The difficulty at this site is its mixed chemistry: a binder has to cover helices that present leucines and alanines among charged side chains, along with a neighboring strand that offers backbone hydrogen bonds. The target is a bacterial RelE/ParE family toxin from a type II toxin-antitoxin system, and the binder is a nanobody.

Target sequence: MFSIEYYNEAVQRDILALPAPLLARYAGLTRRMTIDGPNLAEPHTKAFGDGLFELRLKATNGIARVFYCTLVGRRIVMLHGSVKKTQTTPVRHRRLAEIRMRNVKKC

Starting nanobody: EVQLVESGGGLVQPGGSLRLSCVGSGRPPSFATAGWYRQAPGQEPEFLARIFPKSEIRYADSVKGRFTISRDLAKSTVYLQMDYLKPEDTAVYYCNAMFQERNRMAWGQGTQVTVSS

All structures and binding outcomes here are computed, not measured. Numbering runs sequentially along each chain, without an antibody scheme. Mutations are always in the nanobody, and each variant is built on and compared with the incumbent, the best design so far.

The first variant is F52R/R102P. In CDR2, F52 rests on target L16, while R102 in CDR3 forms a salt bridge with target E5, close to the like-charged target R75. Predicted binding is weaker. R52 only grazes the leucine and P102 has no stable partner, so the loss of either hydrophobic cover or the ion pair could be responsible.

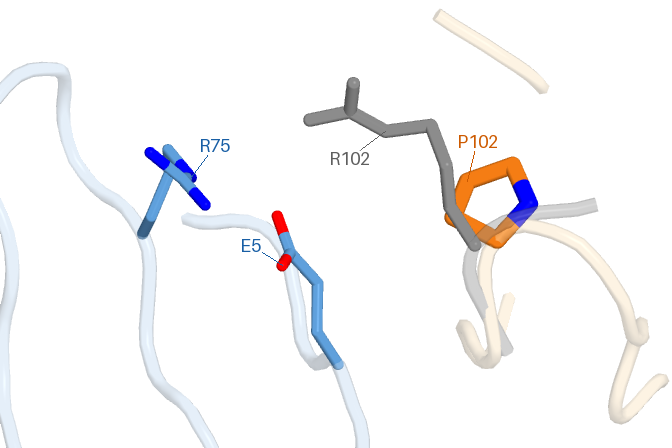
R102P beside target E5 and R75, with the old side chain gray, the new one orange and target residues blue. Dashes in these pictures mark polar contacts in a single prediction; only those that persist from model to model count as bonds in the text.

Next comes K54D/N103Y. K54 has no steady contact, and N103 lies against target Y6 and N8, making a backbone hydrogen bond with Y6. Predicted binding is stronger, and this becomes the incumbent. D54 forms a salt bridge with target R13, Y103 extends its reach to target E9 and Q12, and the backbone bond passes to R102. Both the complementary charge and the broader ring plausibly contribute.

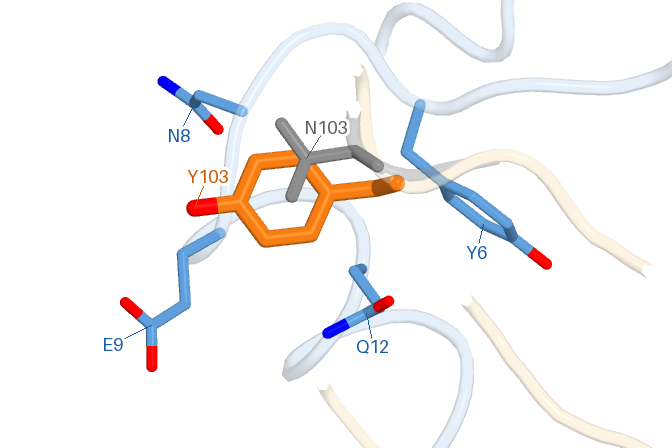
N103Y with target Y6, N8, E9 and Q12.

F52Y/D54E alters the ring that now lies on target R13 and L16 and the aspartate paired with R13. These conservative mutations are expected to hurt badly. Y52 hardly reaches the leucine and E54 loses the salt bridge, suggesting little room for an extra hydroxyl, a longer acid, or both.

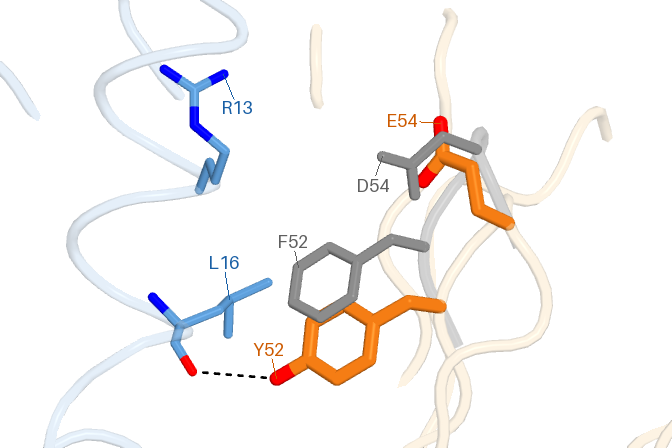
F52Y and D54E near target R13 and L16.

R102I/Y103R replaces the arginine paired with target E5 and the tyrosine spread over target Y6, N8, E9 and Q12. Predicted binding is much weaker. No reliable pose emerges, so there are no new contacts to explain the result.

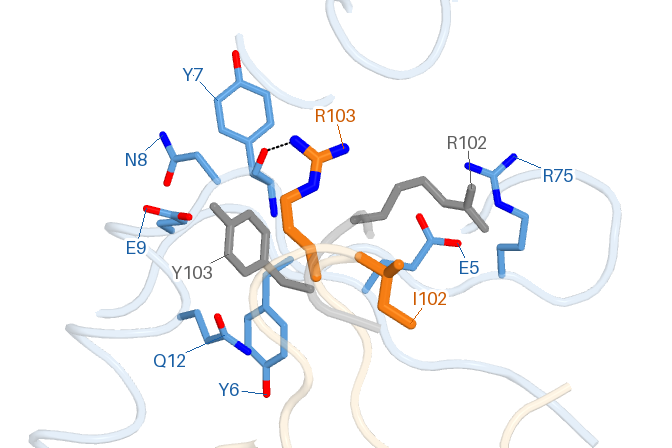
Y103R and R102I with target E5, Y6, Y7, N8, E9, Q12 and R75.

In A32Q/D54W, the mutations fall on a CDR1 alanine that skims target Q12 and on the acid facing target R13. The pair is expected to hurt considerably. Q32 adds no real contact and W54 only brushes the arginine, making the lost salt bridge the likelier cause.

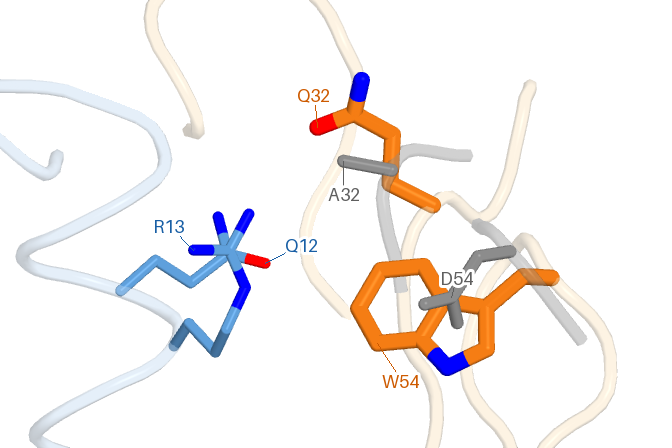
D54W and A32Q near target Q12 and R13.

R102S/Y103T puts small polar residues in place of the partner of target E5 and the ring covering target Y6 through Q12. The result is far weaker predicted binding. S102 holds nothing, T103 shifts to target E5, and nanobody M98 and M105 lose their packing on target L16 and I4, respectively. Short side chains probably cannot keep CDR3 seated in the same way.

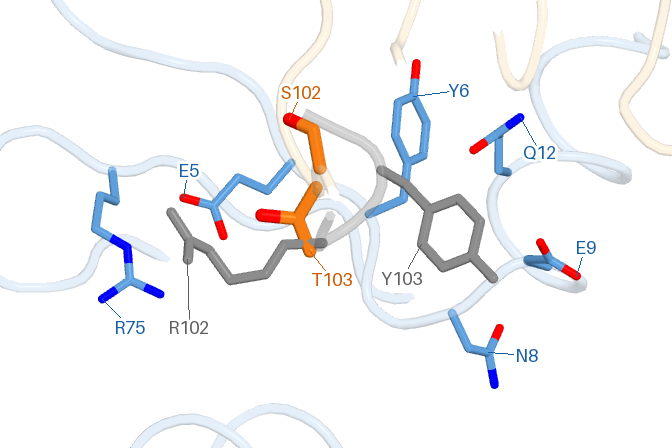
Y103T and R102S with target E5, Y6, N8, E9, Q12 and R75.

A32G/F52L trims the alanine near target Q12 and swaps the ring on target R13 and L16 for an aliphatic group. Predicted binding weakens sharply. G32 loses touch with the target and L52 scarcely meets L16, so hydrophobicity alone seems insufficient at 52.

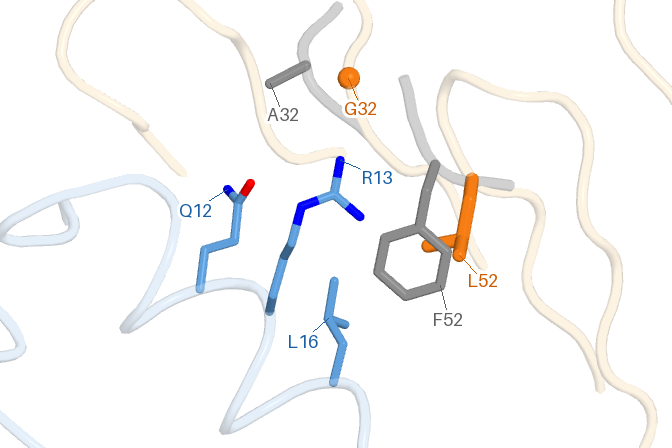
F52L and A32G near target Q12, R13 and L16.

F52H/Y103K changes both the ring on target R13 and L16 and the ring on target Y6, N8, E9 and Q12. This is expected to hurt a great deal. H52 finds no lasting contact, and K103 makes a backbone bond with target Y6 but covers only Y6 and N8. Reduced coverage in both loops is a reasonable explanation.

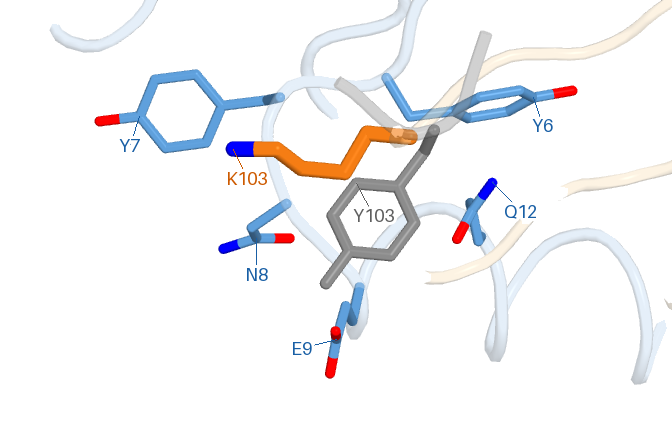
Y103K with target Y6, Y7, N8, E9 and Q12.

With T33I/F52I, isoleucines replace a threonine that lightly touches target Q12 and L16 and the phenylalanine on target R13 and L16. Predicted binding comes out much weaker. I33 settles on the leucine, but I52 disengages, and the new packing apparently cannot stand in for the ring.

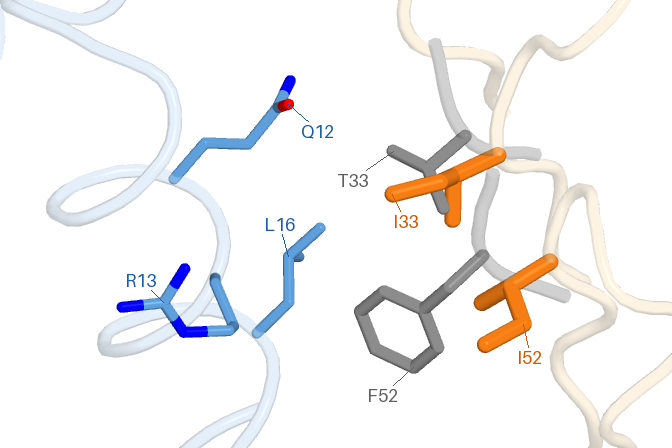
T33I and F52I near target Q12, R13 and L16.

A32F/F52Q/E56R/R102K involves the alanine by target Q12, the ring on target R13 and L16, a glutamate also paired with R13, and the arginine paired with target E5. Together they are expected to hurt severely. F32, Q32's bulkier counterpart, makes no stable contact, nor do Q52 and R56, while K102 only skims target E5 and Y6. Reversing a charge near an arginine is probably costly, though too much changes to assign blame.

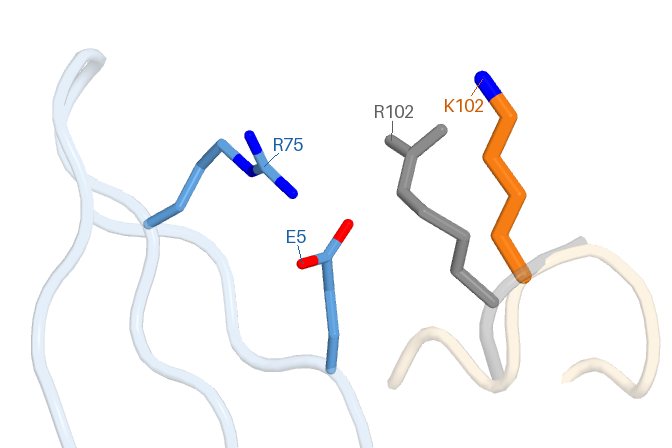
R102K beside target E5 and R75.

D54V/Y103H removes the acid paired with target R13 and shrinks the ring spanning target Y6 to Q12. Predicted binding is weaker. V54 has no partner, and nanobody F52 slips off target L16. H103 keeps most of the tyrosine's packing and makes a backbone bond with target Y6, which may limit the damage.

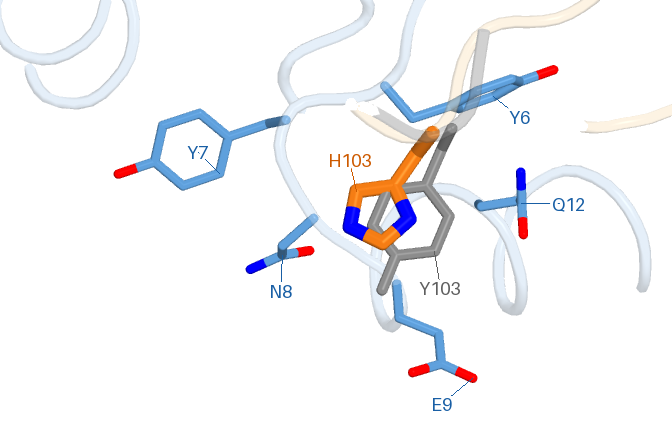
Y103H with target Y6, Y7, N8, E9 and Q12.

P28G/A32L changes a CDR1 proline with no steady target contact and the alanine skimming target Q12. The pair is expected to help, and becomes the incumbent. Neither new residue holds the target directly, but nanobody T33 gains a hydrogen bond to target Q12, F52 reaches target A17, and R58 moves its hydrogen bonding to the A17 backbone. The benefit may be indirect, through a change in loop shape.

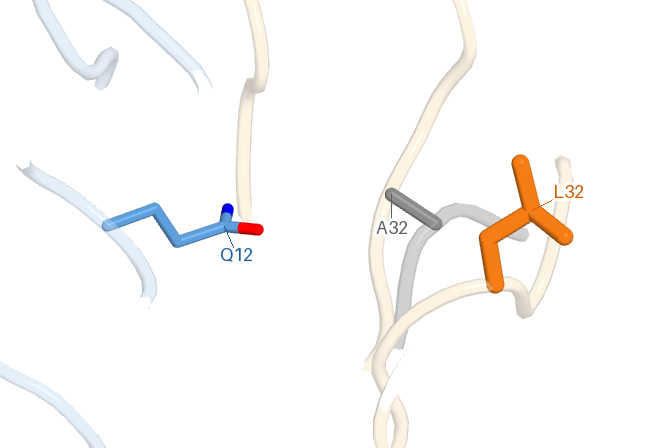
A32L near target Q12.

T33S/M105Q shortens that hydrogen-bonding threonine and replaces a methionine that packs on target Y6, Q12 and L16 and makes a backbone bond with target I4. Predicted binding is far weaker. Q105 keeps the backbone bond and adds a hydrogen bond to target Y6, but S33 lets go of target Q12. Nanobody F52 also leaves target R13 and A17, and D54 loses its salt bridge, so the cost may lie in unseating CDR2.

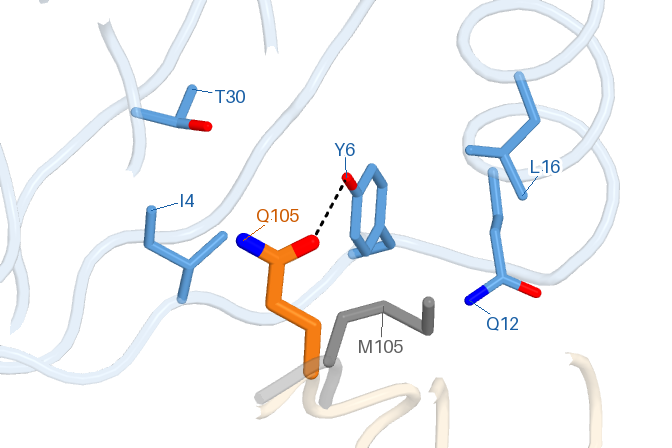
M105Q with target I4, Y6, Q12, L16 and T30.

T33S/P53G/M98V/M105Q repeats those mutations and also replaces P53, which rests on target E9, and M98, which now only brushes target Q12. Here predicted binding is stronger, giving a new incumbent. S33 keeps the hydrogen bond to target Q12, V98 packs on target Y6 and Q12, and Q105 again bonds to target I4 and Y6. G53 has no steady contact, but L32 now lies on target E9 and Q12, and CDR2 keeps its hold on target R13. P53G, M98V or both reverse the previous outcome, perhaps by letting the loops settle around Q12.

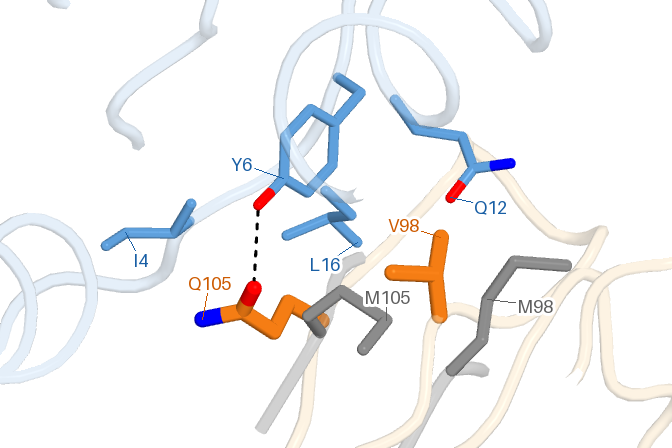
M105Q and M98V with target I4, Y6, Q12 and L16.

L32D/R50I/Y103F/R104K covers the leucine on target E9 and Q12, an arginine packed on target L16, the tyrosine along target Y6 to E9, and an arginine grazing target I4 and E5. Predicted binding is about the same, and the incumbent stays. I50 still packs on the leucine, F103 keeps most of the tyrosine's contacts, and K104 remains peripheral. D32 hydrogen-bonds to target Q12 but sits near the negative E9, so gains and losses may cancel.

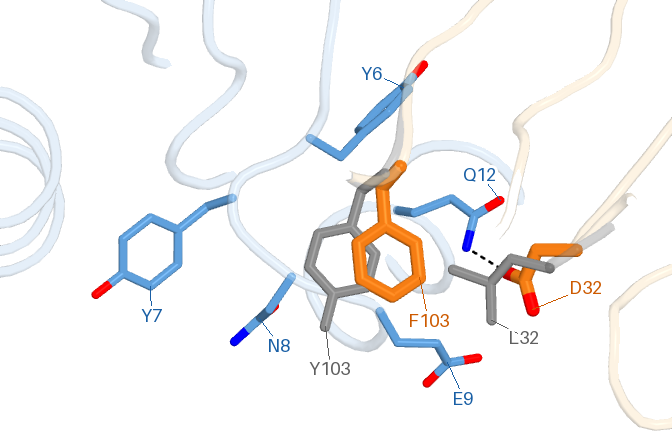
Y103F and L32D with target Y6, Y7, N8, E9 and Q12.

L32Y/R58W/R102Y/Q105W puts aromatics in place of the leucine on target E9 and Q12, the arginine bonded to the target A17 and L18 backbone, the arginine paired with target E5, and the glutamine on target I4 and Y6. The set is expected to hurt substantially. W58 packs on target L16 and A17, and W105 reaches target L16, Y26 and T30. However, the R58 hydrogen bonds and R102 salt bridge disappear, and Y32 loses target Q12. Added bulk apparently fails to repay those losses.

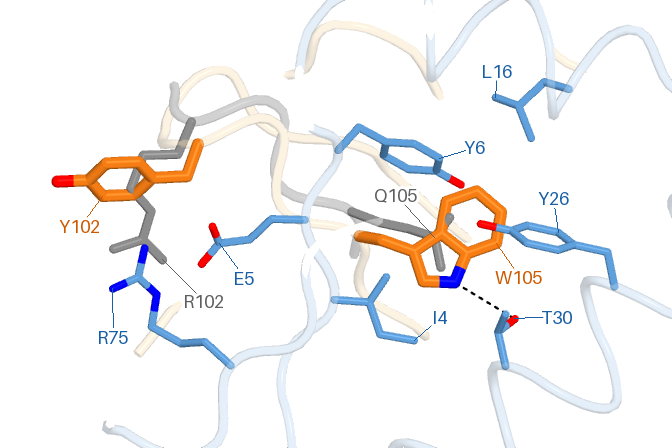
Q105W and R102Y with target I4, E5, Y6, L16, Y26, T30 and R75.

The best design overall carries P28G/A32L/T33S/P53G/K54D/M98V/N103Y/M105Q. Its predicted binding is far stronger than that of the start, and its interface is modelled with confidence.

Final nanobody: EVQLVESGGGLVQPGGSLRLSCVGSGRGPSFLSAGWYRQAPGQEPEFLARIFGDSEIRYADSVKGRFTISRDLAKSTVYLQMDYLKPEDTAVYYCNAVFQERYRQAWGQGTQVTVSS

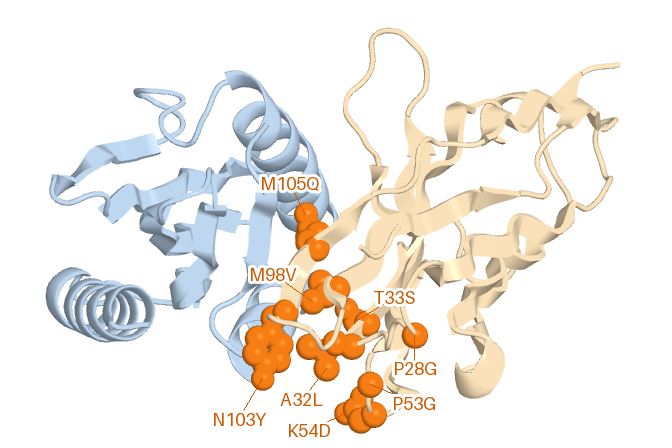
The final complex, with the target pale blue, the nanobody pale orange and side chains that differ from the start as orange spheres.

Since every variant combines mutations, the preferences at individual positions are inferences. In CDR2, the predictions favor phenylalanine at 52 over target R13, L16 and A17, aspartate at 54 and glutamate at 56 against target R13, and arginine at 58 for the nearby target backbone. In CDR3, they favor arginine at 102 for target E5 and a tyrosine or phenylalanine ring at 103, with the backbones of 103 and 105 bonding to the target strand. Around target Y6 and Q12, they favor L32, S33, V98 and Q105 as a set, accompanied by the glycines. Framework residues Y37, E44, P45, F47 and W107 cover target A20 through R31, but their alternatives are untested.

The predictions argue against replacing F52, even with similar residues, against lengthening or neutralizing D54, against small or basic residues at 103, and against trading salt bridges and hydrogen bonds for bulk.